Scientist: The target is O-acetyl-ADP-ribose deacetylase (regulator of RNase III): MVDVTVTPEPVTELPDNTIFVFGSNKAGFHGGGAARYAHQHFGAEWGVGDGATGRCYAIDTMSGWEEMRAAVERFLAYAAEHPDLTFWVSRLGTGIAGYPVTEVASLFTHHGDNVVLPASFQTH

The starting nanobody, numbered sequentially along its chain, is: EVQLQESGGGLVQAGGSLRLSCAASGRTSSIAVMGWFRQAPGKEREFVAEIVLIGGTTYYADSVKGRFTISRDNAKNTVYLQMNSLKPEDTAVYYCAAEEDVPTDDAYWGQGTQVTVSS

Predicted structure:
């Protein structure tokens, strides 16, 4: 049973009107992890490393912290413009990108009601 | 569990070459991607190269394209980074990383190997 208050770990299916938000490299080479699954099952396009792509939204987590912060800001603005969609944010940035969970979570402290975070990002 | 062990680092003069190795052990059948990252003193870790194990597709950072080649040993769970035309700015600790063929964001890392390029 999918818990709509937190992003499932792992995400293996998407409800209607739901967008999978995943961590990507700049070039959109979706070769492993959540990116590979998004490419195989949710229509994420090979070669797209930032922005809307298929049933997904890619966030470049591999080009440095300031670039990642900017990418998350673009995502949050995009989500605010699409209140009819629900965005399921993965634990992006905490795997191969290597950032601490608390630092990545801090990028999402101010988000709209249509942005759902994984349990680990919702401390306190 | 997957363990990664780098080797091949060292001191080399500018213009020289080194070959790094990364051996994977443990639950290696689930590995989908392996790659190399590097971190110079005082800088953020940066992507260098990766190879998708099925199909062999490779991708390189612009700063190393044409000089570095990532490859895989067909008989073993080992990837290599051939580094040619080395520059002092390539000086860094080089880390091997792997991602599994599962829908998670988890990654495995080696301990790193030092590459020092003297001018």
């Amino acid at each position: 049973m999918v818990d709509v208050t937190v992003t499932p770990e792992p995400v293996t299916e998407l409800p209607d009107n739901t967008i999978f938000v995943f961590g990507s490299n700049k070039a959109g080479f979706h070769g492993g992890g959540a990116a590979r699954y998004a490419h195989q099952h949710f229509g994420a396009e090979w070669g797209v490393g930032d922005g809307a792509t298929g049933r997904c939204y890619a966030i470049d987590t591999m080009s440095g912290w300031e670039e990642m912060r900017a990418a998350v800001e673009r995502f949050l603005a995009y989500a605010a413009e699409h209140p009819d969609l629900t965005f399921w944010v993965s634990r992006l940035g905490t795997g191969i990108a290597g950032y601490p969970v608390t630092e990545v979570a801090s990028l999402f402290t101010h988000h709209g009601d249509n942005v759902v975070l994984p349990a680990s990002f919702q401390t306190h | 569990e997957v363990q990664l062990q780098e080797s091949g680092g060292g001191l080399v003069q500018a213009g020289g070459s080194l070959r790094l190795s990364c051996a994977a052990s443990g639950r290696t059948s689930s590995i989908a991607v392996m790659g190399w990252f590097r971190q110079a003193p005082g800088k953020e870790r940066e992507f260098v190269a990766e190879i998708v194990l099925i199909g062999g597709t490779t991708y390189y950072a612009d700063s190393v394209k044409g000089r570095f080649t990532i490859s895989r040993d067909n008989a073993k769970n080992t990837v290599y980074l051939q580094m040619n035309s080395l520059k002092p700015e390539d000086t860094a600790v080089y880390y091997c990383a792997a991602e599994e063929d599962v829908p998670t964001d988890d990654a495995y890392w080696g301990q790193g190997t030092q590459v020092t390029v003297s001018s």

Colleague: All structures and effects of substitutions here are computed predictions, not measurements.

Scientist: True or false: changing the binder's glutamate 99 to threonine, in CDR3, would cost it some binding.

Colleague: True, predicted binding falls. Glu99 lies against the target's Gly32 and Ile96, and with threonine the binder cannot be placed reliably. The shorter, branched side chain may not span that surface.

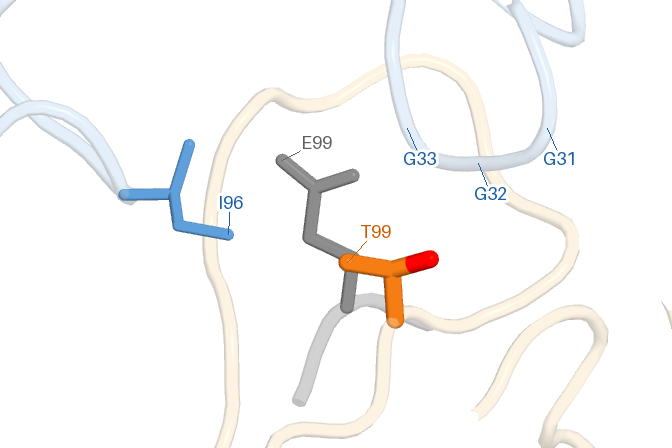
Glutamate 99 to threonine near target Gly32 and Ile96, with the old side chain gray, the new one orange and the target blue. In every panel, a dashed line is a polar contact in that particular model; the text follows the consensus of the predictions, so the two can differ.

Scientist: Judge proline 103 to tryptophan, also in CDR3: does binding drop?

Colleague: Yes, it is predicted to drop. Pro103 rests against the target's Pro10 and Tyr37, whereas the variant's docking is uncertain. Tryptophan may be too bulky, or the loop may need proline's rigidity.

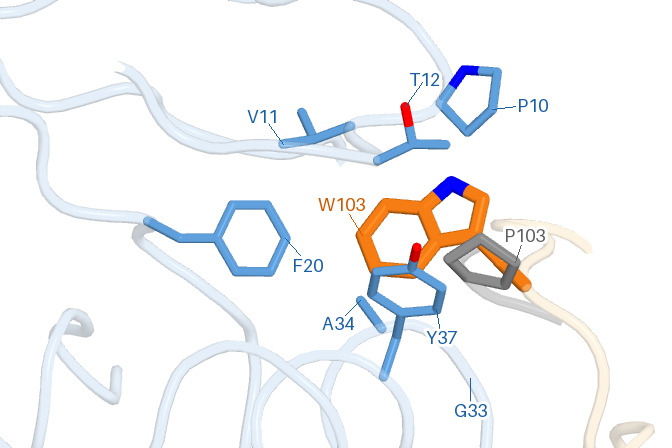
Proline 103 to tryptophan, beside target Pro10 and Tyr37.

Scientist: Weaker or stronger with aspartate 101 to tryptophan?

Colleague: Neither, in the prediction. Trp101 gives up a salt bridge to the target's Arg36 but still lies against it, and binder Thr57 gains contact with target Phe29. The charge seems dispensable. We keep the starting design as the parent.

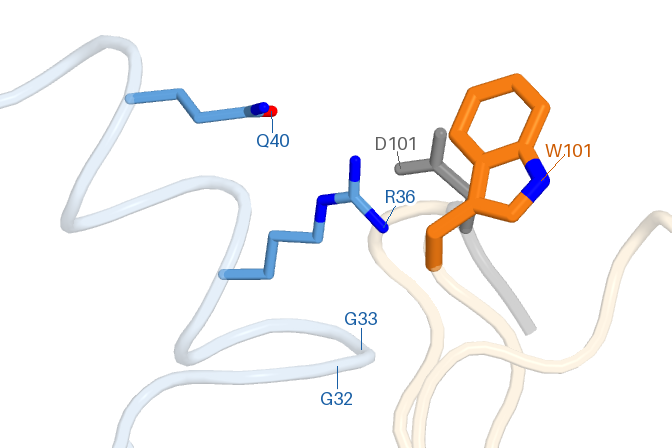
Aspartate 101 to tryptophan, beside target Arg36.

Scientist: True or false: valine 102 to threonine plus alanine 107 to tyrosine would cost binding.

Colleague: True, a loss is expected, and the binder has no clear placement. Val102 only grazes the target's Gly33 and Ala34, while Ala107 fits against its Gly95 and Ile96. Tyrosine could crowd that spot, but the two substitutions can't be separated.

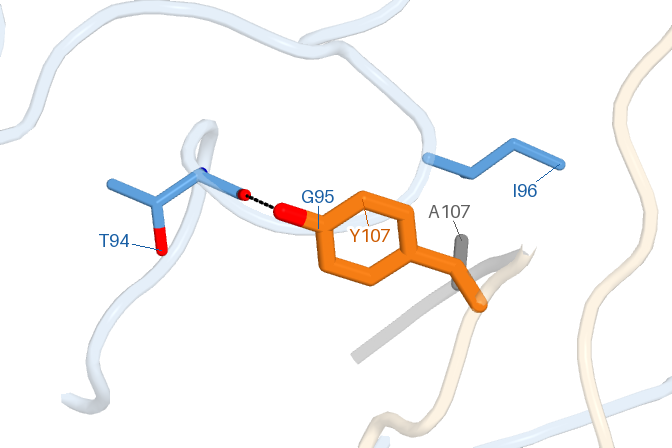
Alanine 107 to tyrosine, near target Gly95 and Ile96.

Scientist: Does binding drop with isoleucine 54 to threonine, in CDR2?

Colleague: No, predicted binding holds steady. Ile54 just brushes the target's Arg36 and threonine makes no lasting contact, so little seems at stake. The parent stays.

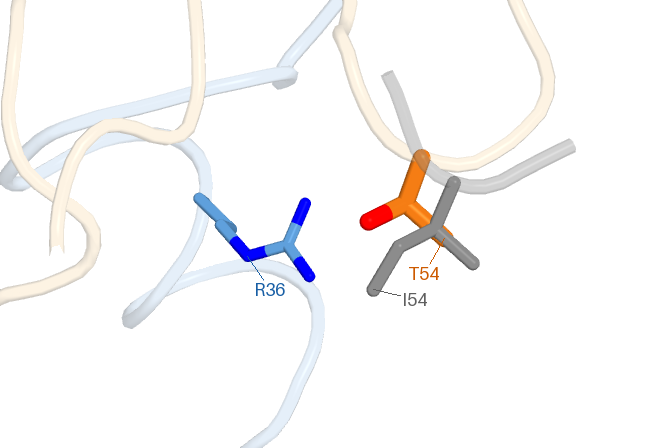
Isoleucine 54 to threonine, near target Arg36.

Scientist: Weaker or stronger with aspartate 101 and aspartate 106 both changed to tyrosine?

Colleague: Weaker, as modelled, with uncertain docking. The pair removes salt bridges to the target's Arg36 and Arg91, respectively. Since position 101 tolerates tryptophan, I suspect the change at 106, though it isn't tested alone.

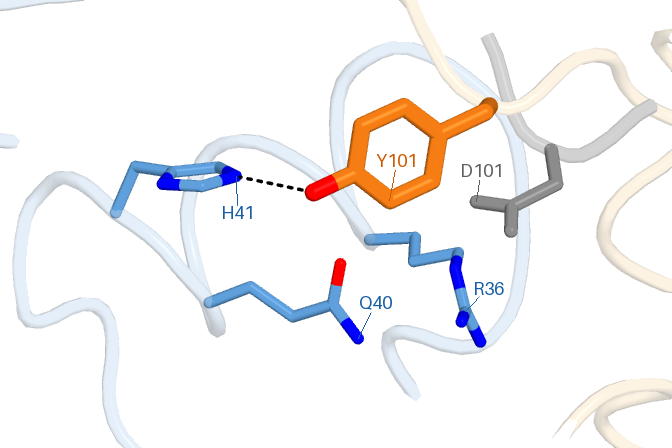
Aspartate 101 to tyrosine, near target Arg36, Gln40 and His41.

Scientist: True or false: glutamate 100 to aspartate plus aspartate 101 to isoleucine would cost binding.

Colleague: False; predicted binding rises, and this becomes the parent. Asp100 keeps the backbone hydrogen bond to the target's Gly33. Ile101 loses the salt bridge but lies against Arg36, whose long aliphatic stem can suit a nonpolar neighbor. Binder Glu44 loses packing with target Trp65, and binder Asp105 its hydrogen bond to target Ser90. These contacts don't explain the gain, and neither substitution can take sole credit.

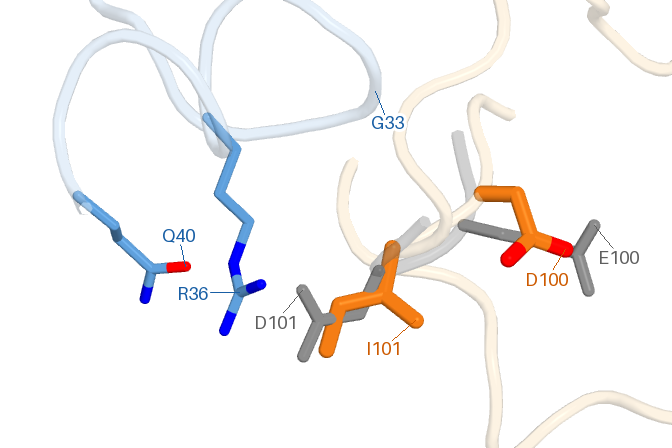
Glutamate 100 to aspartate and aspartate 101 to isoleucine, by target Gly33 and Arg36.

Scientist: Judge aspartate 105 to glutamine: does binding drop?

Colleague: Yes, sharply, in the prediction. Asp105 lies against the target's Arg91 and hydrogen-bonds to its backbone, while its own backbone bonds to that of target Gly95. With glutamine, no dependable arrangement emerges. A longer, neutral side chain may fit poorly here.

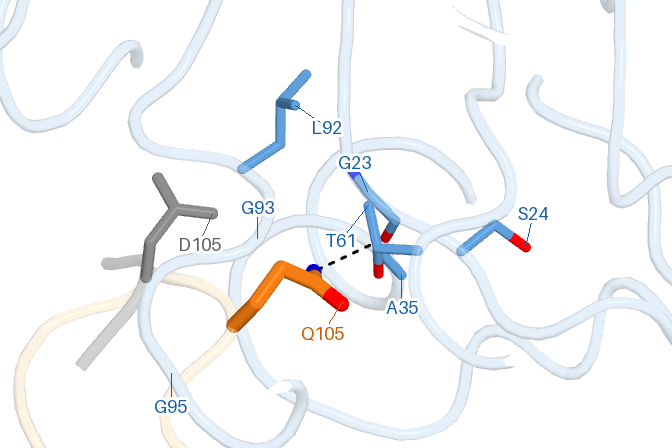
Aspartate 105 to glutamine, near target Gly23, Leu92 and Gly95.

Scientist: Weaker or stronger with proline 103 to leucine and aspartate 106 to tyrosine?

Colleague: Much weaker by prediction, with the binder's position unresolved. The design gives up both the proline against the target's Pro10 and Tyr37 and the salt bridge to its Arg91. Either could be responsible.

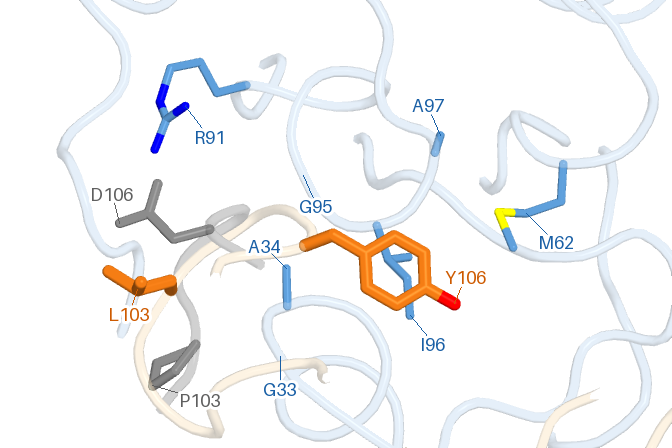
Proline 103 to leucine and aspartate 106 to tyrosine, laid onto the parent's pose, with target Ala34, Arg91 and Ile96.

Scientist: True or false: isoleucine 101 to phenylalanine plus aspartate 105 to glutamate would cost binding.

Colleague: True, computed binding declines. Phe101 still meets the target's Arg36. Glu105 trades aspartate's hydrogen bonds for others to target Ser90 and the Gly23 backbone, and lies along Ser90, Arg91 and Leu92. Binder Thr57 loses target Trp46. The longer acid might shift the loop, but phenylalanine could contribute too.

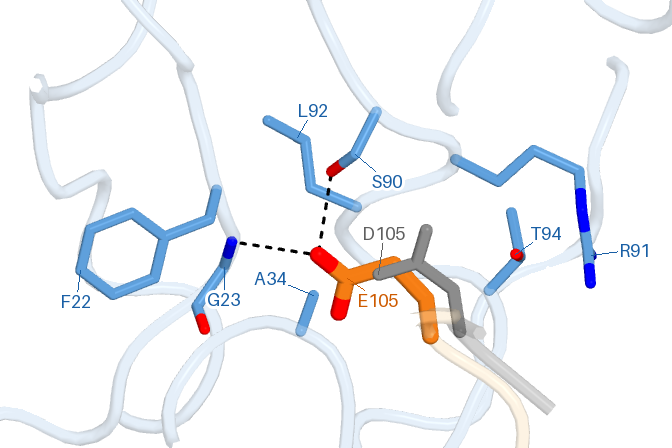
Aspartate 105 to glutamate, among target Gly23, Ser90, Arg91 and Leu92.

Scientist: Does binding drop with threonine 57 to isoleucine, in CDR2?

Colleague: No, it is expected to stay about level. Both residues touch the target's Phe29 and Trp46, so the extra hydrophobicity apparently adds little. We keep threonine.

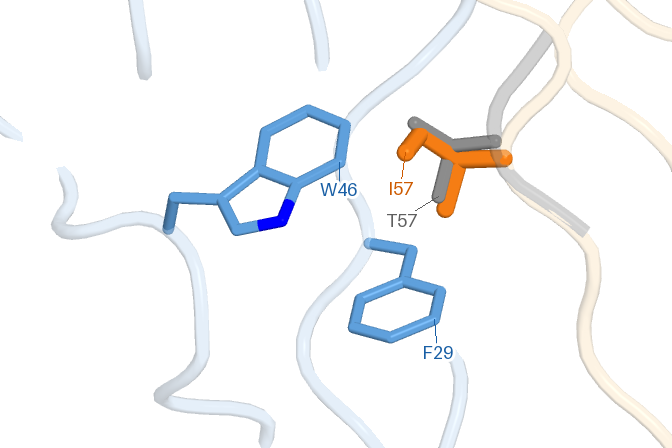
Threonine 57 to isoleucine, beside target Phe29 and Trp46.

Scientist: Weaker or stronger with valine 52 to isoleucine, in the same loop?

Colleague: Stronger, as predicted, so this is the new parent. Valine touches the target's Gly31; isoleucine also reaches Trp46, which binder Thr57 now releases. The extra carbon probably fills the space beside that aromatic ring better.

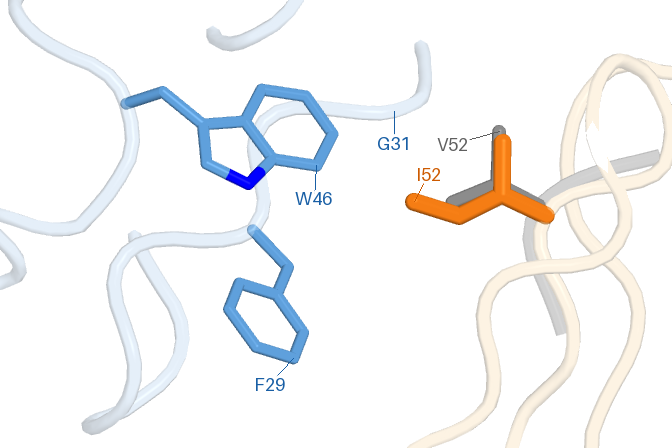
Valine 52 to isoleucine, with target Phe29, Gly31 and Trp46.

Scientist: True or false: aspartate 105 to threonine would cost binding.

Colleague: True, modelled binding falls. Threonine keeps no stable contact, giving up the target's Arg91 and Gly95. Binder Pro103 gains target Gly33 and Ala34, and binder Thr104 gains target Pro10 but loses its backbone bond to Ala34. The rearrangement seemingly can't replace aspartate's anchoring.

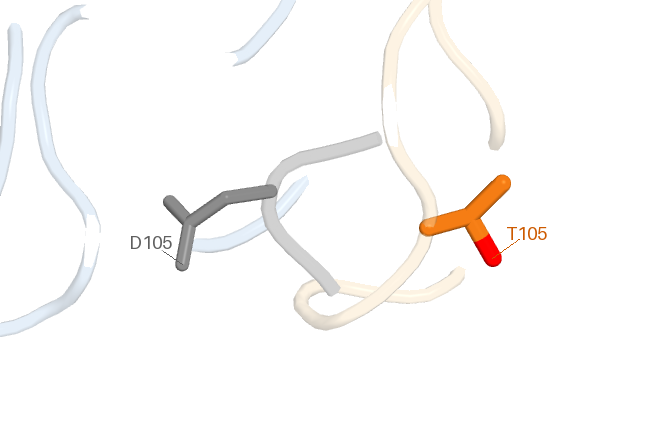
Aspartate 105 to threonine, with the old binder laid onto the new pose and no target residue close enough to draw.

Scientist: Judge isoleucine 52 to alanine: does binding drop?

Colleague: Yes, a drop is predicted. Alanine loses the target's Gly31 and Trp46 and meets Phe29 instead, as do binder Val33 and Glu50. Binder Phe47 also loses target Met62. A methyl group is probably too small to fill the space.

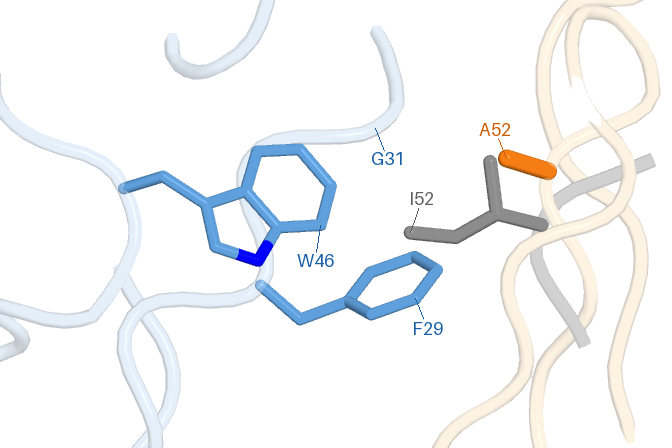
Isoleucine 52 to alanine, with target Phe29, Gly31 and Trp46.

Scientist: Weaker or stronger with valine 102 to serine, in CDR3?

Colleague: Much stronger in the prediction, and it becomes the parent. Valine skims the target's Gly33, and serine only skims Gly33 and Ala34, so direct contact doesn't explain it. Nearby, binder Thr104 gains target Pro10 and loses its backbone bond to Ala34. Binder Asp105 leaves target Arg91 to lie against Ala34 and hydrogen-bond to its backbone. A small polar residue may let the loop settle differently.

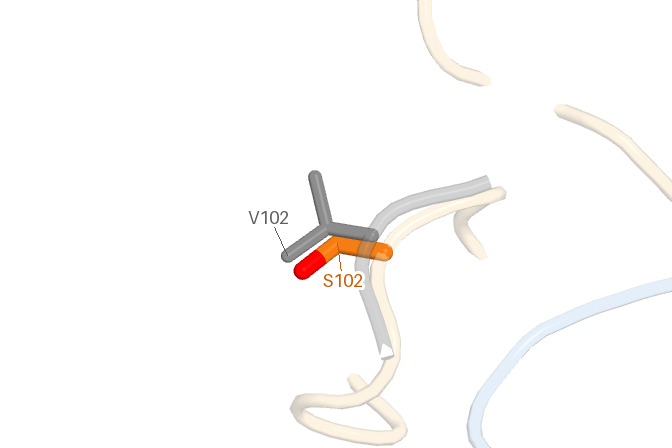
Valine 102 to serine, with no target residue close enough to draw.

Scientist: True or false: glutamate 50 to tyrosine plus isoleucine 52 to glycine would cost binding.

Colleague: True, predicted binding weakens. Tyr50 exchanges a hydrogen bond to the target's Asn25 for contact with Phe29 and Met62. Gly52 loses target Gly31 and Trp46 and scarcely reaches Phe29. Elsewhere, gains such as a salt bridge from binder Asp62 to target Lys26 come with losses at target Ile96 and Gly98. Emptying position 52 is a plausible cause, given the alanine result, but tyrosine may share the blame.

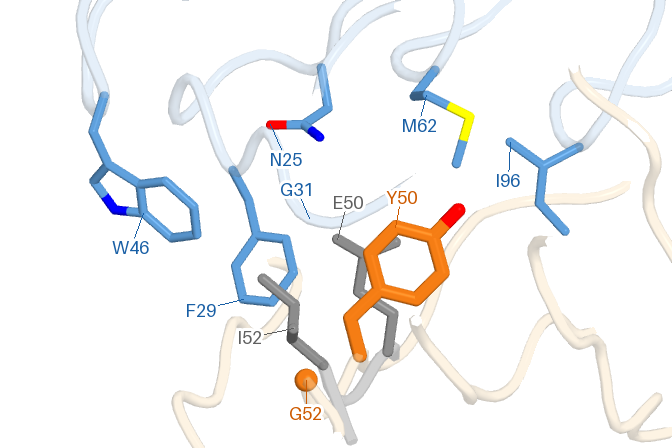
Glutamate 50 to tyrosine and isoleucine 52 to glycine, among target Asn25, Phe29, Trp46 and Met62.

Scientist: Does binding drop with proline 103 to asparagine and threonine 104 to isoleucine?

Colleague: Yes, the predicted drop is steep, and the docking becomes uncertain. In the parent both residues touch the target's Pro10, and Pro103 also meets Tyr37. Every design replacing this proline fares worse, though Ile104 may contribute here.

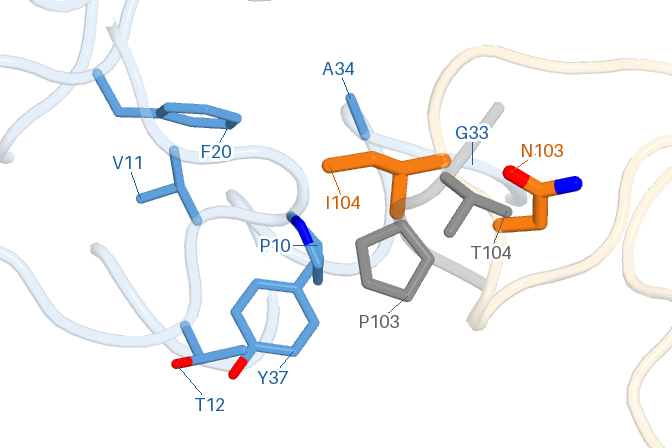
Proline 103 to asparagine and threonine 104 to isoleucine, near target Pro10 and Tyr37.

Scientist: Which design is best overall?

Colleague: The one carrying valine 52 to isoleucine, glutamate 100 to aspartate, aspartate 101 to isoleucine and valine 102 to serine. It is predicted to bind far better than the start, with a confidently modelled interface: EVQLQESGGGLVQAGGSLRLSCAASGRTSSIAVMGWFRQAPGKEREFVAEIILIGGTTYYADSVKGRFTISRDNAKNTVYLQMNSLKPEDTAVYYCAAEDISPTDDAYWGQGTQVTVSS

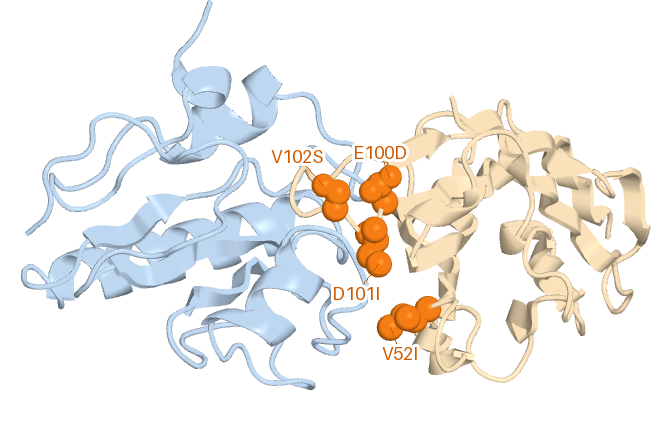
The final complex, with the target pale blue, the binder pale orange and side chains that differ from the start as orange spheres.

Scientist: What does this target want from a binder?

Colleague: The predictions favor a sizeable aliphatic residue, isoleucine, at binder position 52, against the target's Phe29, Gly31 and Trp46. In CDR3 they favor Glu99 by target Gly32 and Ile96, Pro103 against Pro10 and Tyr37, and Asp105 bonded to the Ala34 backbone. Small, polar serine suits 102. Asp100 and Ile101 are favored as a pair, meeting target Gly33 and Arg36 with no salt bridge needed. Binder Phe37, Ala97, Ala107 and Trp109 provide a nonpolar surround for target Ile96, while positions 54 and 57 tolerate the substitutions tried.

The predictions argue against shrinking position 52, putting threonine at 99, or replacing Pro103 or Asp105. Tyrosine at 106 or 107 also looks unfavorable, though that evidence comes only from paired substitutions.